# Minibinder substitutions against a nucleoside phosphorylase domain-containing protein

The target is a nucleoside phosphorylase domain-containing protein from Alphaproteobacteria.

Target sequence: MTLLESRRRETVVSAPGPILVVTGMKREAACVAGEGVIALCSGANVAKLRADLDRLQEQRFSAVVSFGLAGALDHSLRPGDLLIADTVVFGHHRHQTHERLSEALAEGVAAKRCRAVSGAIVGVDHPAMDRRAKAHLRDSARARAVDMESHLAADFARDRGIPFAVVRAISDPAHRALPPLAAKALTPAGDICKKTVARELVRAPRQMGGLILAGLDSRAAFRSLGRCGPLLGPLLGLVLADL

Starting binder sequence: MEEMVELNDKQVLKLLAITPLIYVDGEGLTYKEIEEEGDKLGKAVGIKEGDKFEISKKDLKKIIFSIKIIVKAFPEKYDEKFYKFLDELEKLAN

All structures and binding outcomes here are computed predictions, not measurements.

1. The first candidate makes the substitution Lys62Phe in the binder's third helix, where the lysine only grazes target Gly209. Predicted affinity is higher than for the starting design, and this becomes the best design so far. The phenylalanine lies against target Gly209 and Leu213, while binder Ile22 loses contact with target Ile212. Since this face of the target is rich in arginine and lysine, the gain may owe more to removing a positive charge than to adding a ring.

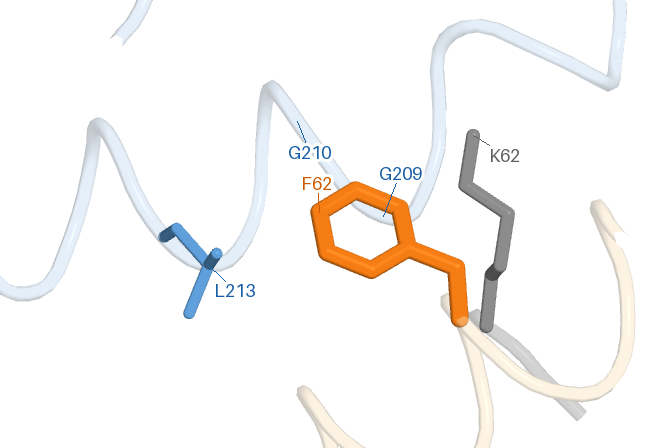
Lys62Phe beside target Gly209, Gly210 and Leu213, with the old side chain gray, the new one orange and target residues blue. In every panel, a dashed line is a polar contact in that particular model; only those that persist from model to model count as bonds in the text.

2. Ile69Val shortens a side chain farther along the third helix, where the isoleucine touches target Leu216. Predicted affinity is about the same as for the best design so far, so Ile69 stays. The valine meets target Leu213 instead, and the binder's first helix loses some contacts. One leucine neighbor appears to serve about as well as the other.

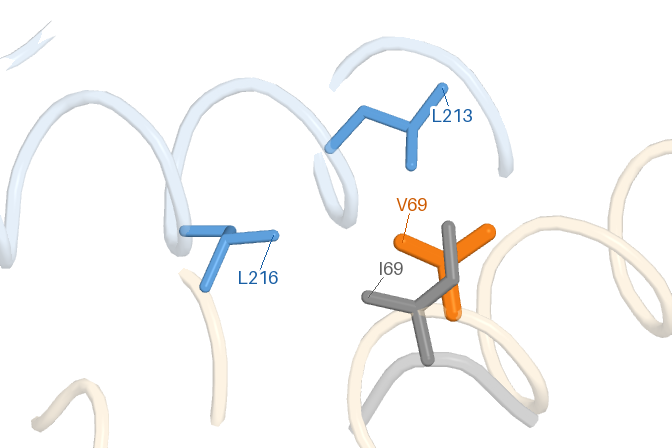
Ile69Val with target Leu213 and Leu216.

3. Ser66Ile replaces a third-helix serine that hydrogen-bonds to the backbone of target Gly209 and nestles among Gly209, Ile212 and Leu213. This candidate has far lower predicted affinity and is set aside. The isoleucine still reaches target Ile212 and Leu213 but loses both the bond and the contact with Gly209. A glycine lets a neighboring helix come very close, and a bulky, branched side chain probably obstructs that approach.

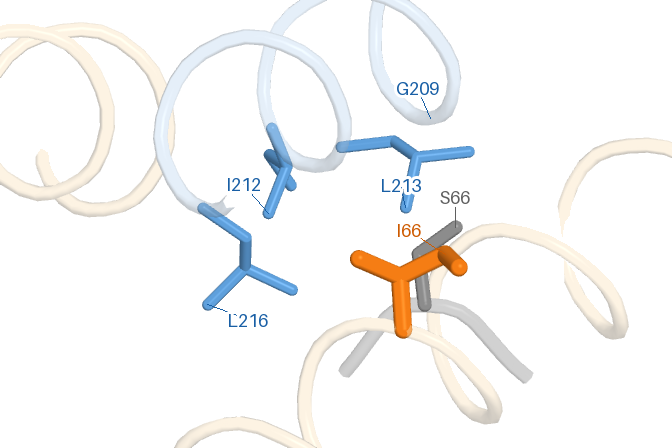
Ser66Ile among target Gly209, Ile212, Leu213 and Leu216.

4. In the binder's first helix, Thr19Met changes a residue seated against target Leu201, Leu211 and Ile212. Predicted affinity is lower, and Thr19 is retained. Methionine keeps Leu201 and Ile212 but misses Leu211. The salt bridge from binder Asp25 to target Lys194 also disappears, as does the backbone hydrogen bond from binder Gly26 to target Arg219. The longer side chain may fit this patch poorly and shift the end of the helix.

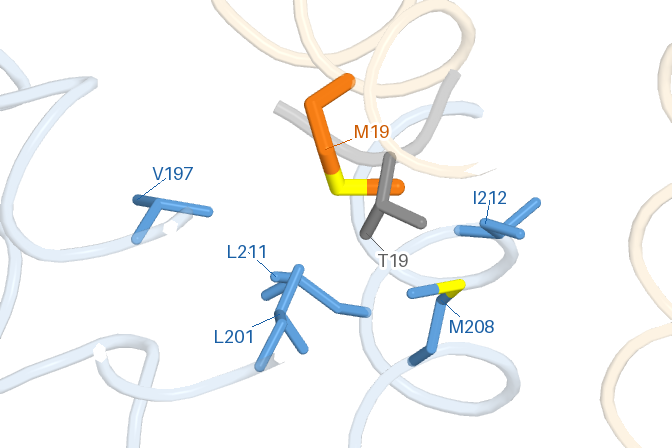
Thr19Met with target Val197, Leu201, Met208, Leu211 and Ile212.

5. Phe62Asp puts an acid in place of the binder ring that covers target Gly209 and Leu213. There is little change in predicted affinity, and Phe62 stays. Aspartate makes only glancing contact with Gly209, while binder Ile69 picks up target Leu213. The ring's packing therefore looks dispensable, which suggests that losing the lysine is what matters at this position.

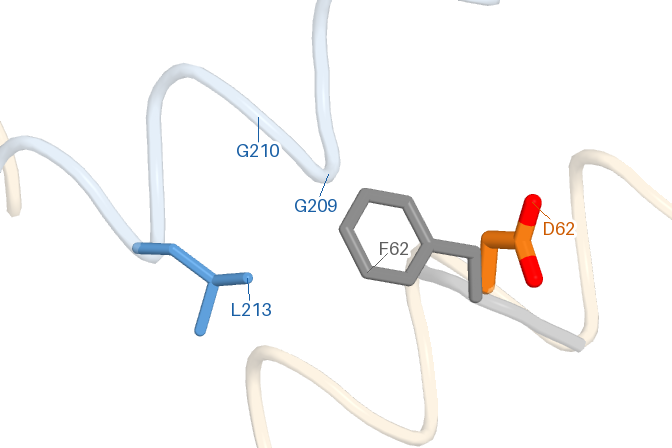
Phe62Asp beside target Gly209, Gly210 and Leu213.

6. Tyr23Trp enlarges a first-helix aromatic residue surrounded by target Ala182, Ile192, Leu211 and Ala214. Predicted affinity holds roughly level, so the tyrosine is kept. Tryptophan retains all these neighbors except Ala214, hydrogen-bonds to the backbone of target Leu211, and bonds through its own backbone to target Arg27. Losses elsewhere, including the salt bridge between binder Asp25 and target Lys194, may offset these additions.

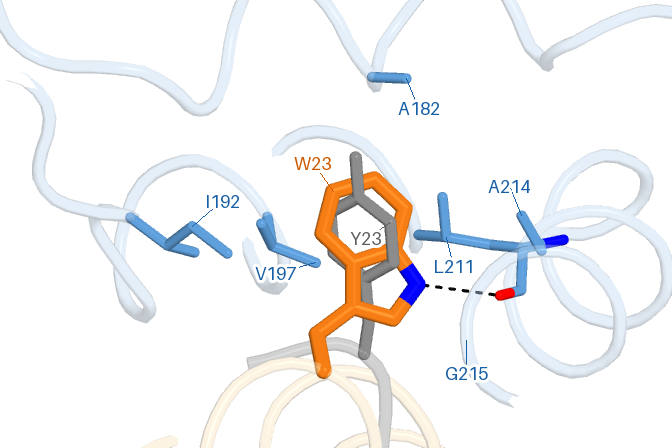
Tyr23Trp with target residues including Ala182, Ile192, Leu211 and Ala214.

7. Tyr23Phe removes the hydroxyl from the same binder tyrosine, in the same nonpolar surroundings. The candidate is comparable in predicted affinity to the best design so far and is not carried forward. Phenylalanine preserves the contacts with target Ala182, Ile192, Leu211 and Ala214, so the ring probably does the useful work, with little help from the hydroxyl.

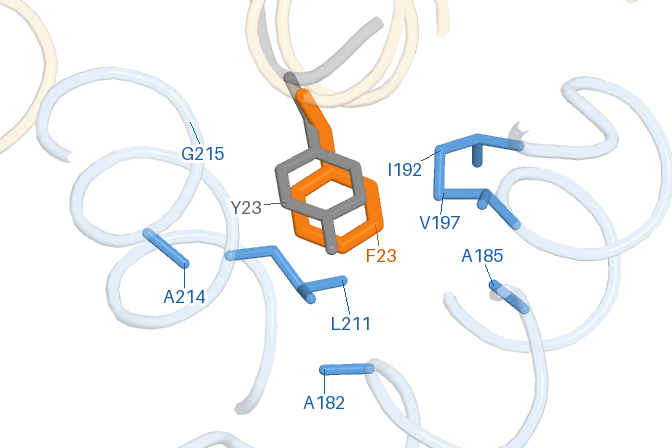
Tyr23Phe with target residues including Ala182, Ile192, Leu211 and Ala214.

8. Ile70Leu moves the branch point of a third-helix side chain that rests on target Ile212 and Leu216. Predicted affinity is far higher, and the substitution joins Phe62 in the best design so far. Leucine itself touches only Leu216 in this model, but binder Ile18 and Ile22 now reach target Ile212, and binder Ile69 reaches target Leu213. The new shape may let the first and third helices settle better around this hydrophobic ridge. Leucine's greater preference for helices could also contribute.

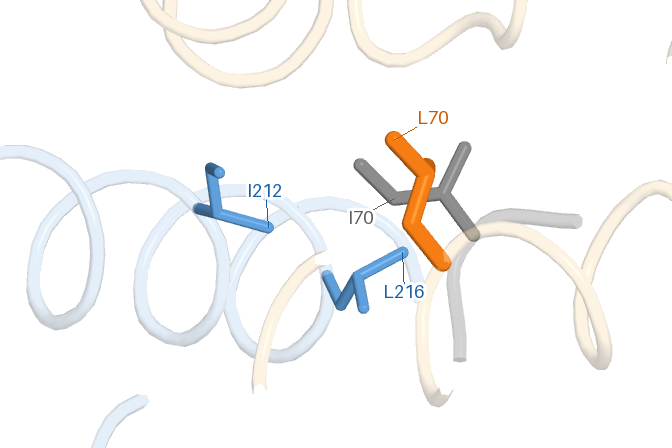
Ile70Leu beside target Ile212 and Leu216.

9. Leu16Arg introduces a charge into the first helix, where the leucine contacts target Ala198 and Val202. The result is a far lower predicted affinity, and Leu16 remains. Arginine holds on to Val202 alone, and the salt bridge from binder Glu37 to target Lys194 is lost. A charged group is costly to bury against nonpolar residues, and nearby positive charges such as target Arg199 probably add to the penalty.

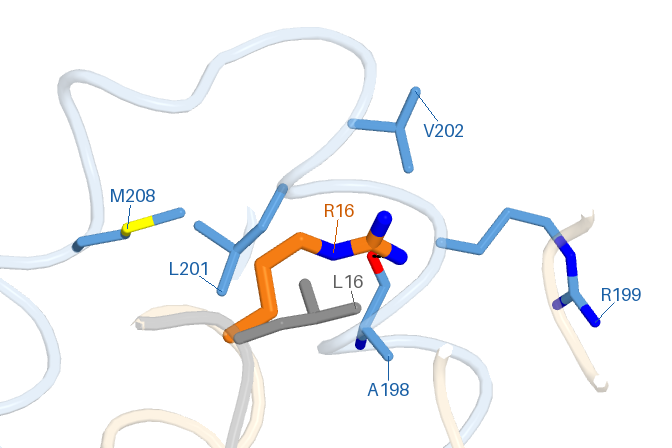
Leu16Arg with target Ala198, Arg199, Leu201, Val202 and Met208.

10. Phe62Gln exchanges the binder ring over target Gly209 and Leu213 for a neutral amide. With predicted affinity essentially unchanged, Phe62 is again kept. Glutamine only skims Gly209. Elsewhere, the backbone of binder Val24 gains a hydrogen bond to target Arg27, and binder Glu37 loses its salt bridge. Aromatic, acidic and neutral polar residues all perform alike here, supporting the inference that the original lysine is a liability.

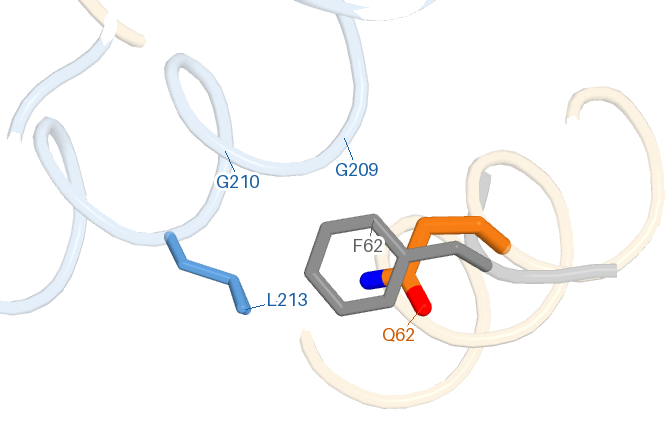
Phe62Gln beside target Gly209, Gly210 and Leu213.

11. Pro20Thr replaces a proline within the first helix that touches target Lys194, Val197, Ala198 and Leu201. Predicted affinity is much higher, making this candidate, with Phe62 and Leu70, the best design so far. Threonine keeps only Lys194 and Val197, and binder Tyr23 trades target Ala182 for Val197. The contacts alone do not explain the gain. Proline lacks the backbone amide hydrogen used in helical hydrogen bonding, so its replacement may relax or stabilize this helix.

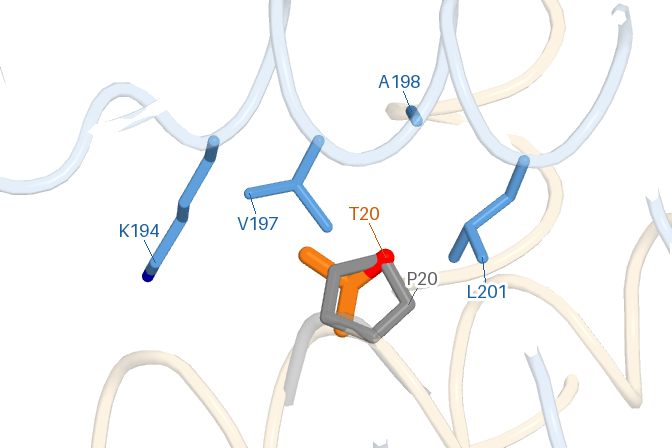
Pro20Thr with target Lys194, Val197, Ala198 and Leu201.

12. Gly26Glu adds an acidic side chain to the loop after the first helix, where glycine lightly brushes target Arg27 and Arg219. Predicted affinity comes out lower, so Gly26 stays. The glutamate forms a salt bridge with target Lys194, and binder Asp25 forms one with target Arg27. However, binder Ile22 loses target Leu216, and binder Tyr23 loses target Val197 and Ala214. The loop may need glycine's flexibility, and the added charge pairs apparently cannot repay the lost hydrophobic packing.

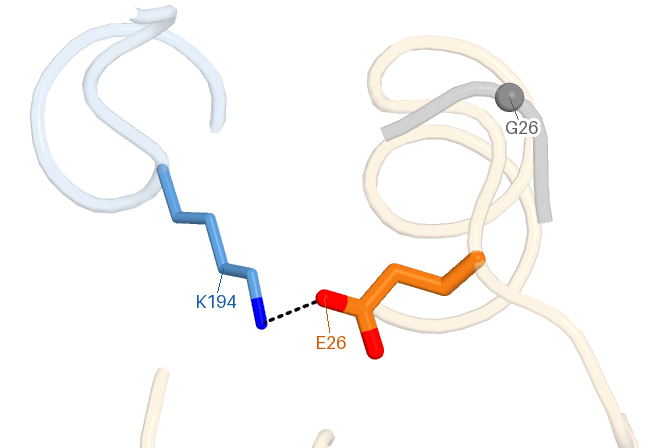
Gly26Glu with target Lys194, the old binder laid onto the new pose.

13. Ser66Ala removes the binder hydroxyl that bonds to the backbone of target Gly209, next to Ile212 and Leu213. Predicted affinity scarcely moves, and the serine is retained. Alanine cannot make that hydrogen bond, yet it fits against the same target residues. Taken with Ser66Ile, this suggests that small size matters more here than the bond.

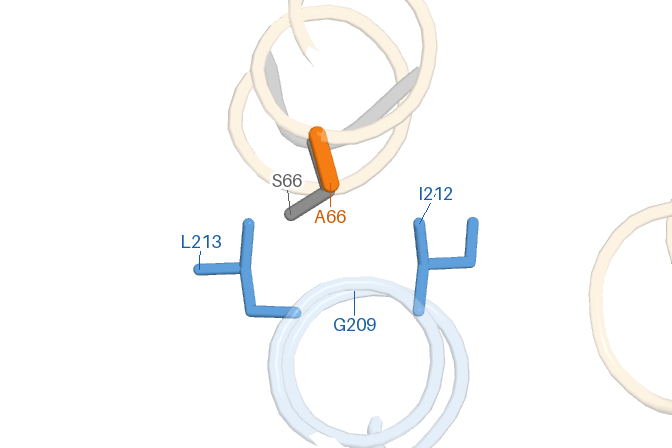
Ser66Ala among target Gly209, Ile212 and Leu213.

14. Leu16Ile reshapes the first-helix leucine, which in the best design so far touches target Ala198, Leu201, Val202 and Met208. The two designs are similar in predicted affinity, and Leu16 stays. Isoleucine contacts only Ala198. Since thinner packing is tolerated, the penalty for arginine at this position more likely reflects its charge or length than its lost contacts.

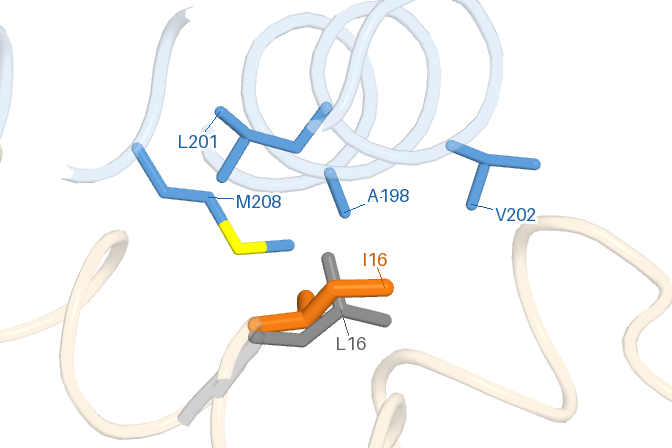
Leu16Ile with target Ala198, Leu201, Val202 and Met208.

15. Leu41Ile alters a residue in the binder's second helix that leans on target Ala198. No appreciable difference in predicted affinity follows, and the leucine is kept. Isoleucine only just reaches Ala198, suggesting that this contact contributes little.

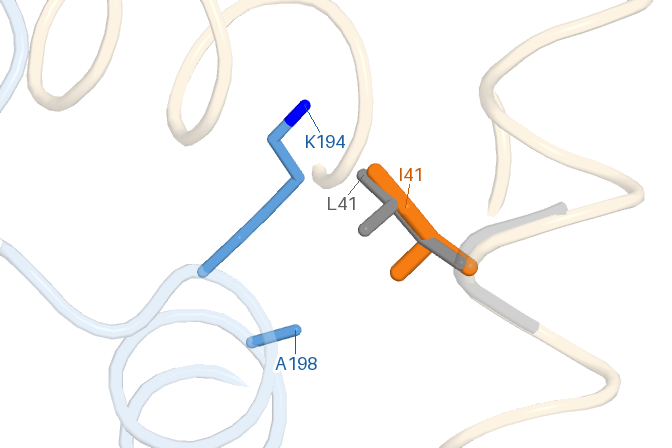
Leu41Ile beside target Lys194 and Ala198.

The best design overall is candidate 11, which combines Pro20Thr, Lys62Phe and Ile70Leu. Its predicted affinity is far higher than that of the starting design, and its interface is modelled with confidence.

Final binder sequence: MEEMVELNDKQVLKLLAITTLIYVDGEGLTYKEIEEEGDKLGKAVGIKEGDKFEISKKDLKFIIFSIKILVKAFPEKYDEKFYKFLDELEKLAN

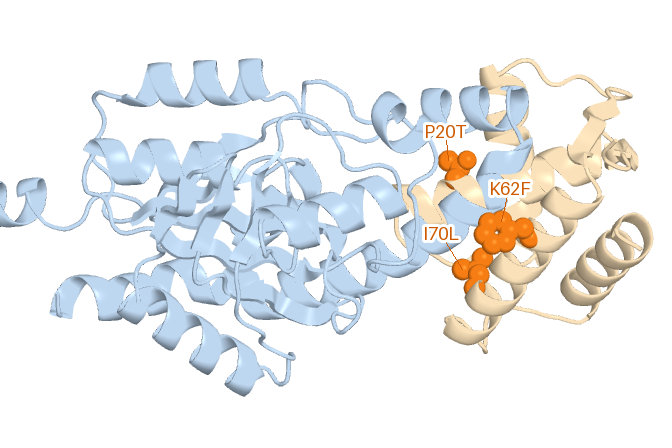
The whole final complex, with the target pale blue, the binder pale orange and the side chains of binder Thr20, Phe62 and Leu70 as orange spheres.

The predictions favor a binder whose first and third helices fit closely over the target's hydrophobic surface, from Ile192, Val197 and Leu201 to Met208, Leu211, Ile212 and Leu216. In the binder's first helix, that means leucine or isoleucine at 16, threonine over methionine at 19, threonine over proline at 20, and an aromatic ring at 23, where tyrosine, phenylalanine and tryptophan all serve. Just beyond, binder Asp25 pairs with target Lys194, and glycine is preferred to glutamate at 26. In the third helix, position 66 calls for a small residue, serine or alanine, opposite target Gly209, and position 70 strongly favors leucine over isoleucine. Binder position 62 accepts varied chemistry, while 41 and 69 tolerate the conservative substitutions tried.

The predictions argue against positive charge at binder positions 16 and 62, added bulk at 19 and 66, and salt bridges gained at the expense of hydrophobic packing. The largest predicted gains come from residues that themselves add no contacts, so shape and helix geometry appear to deserve attention first.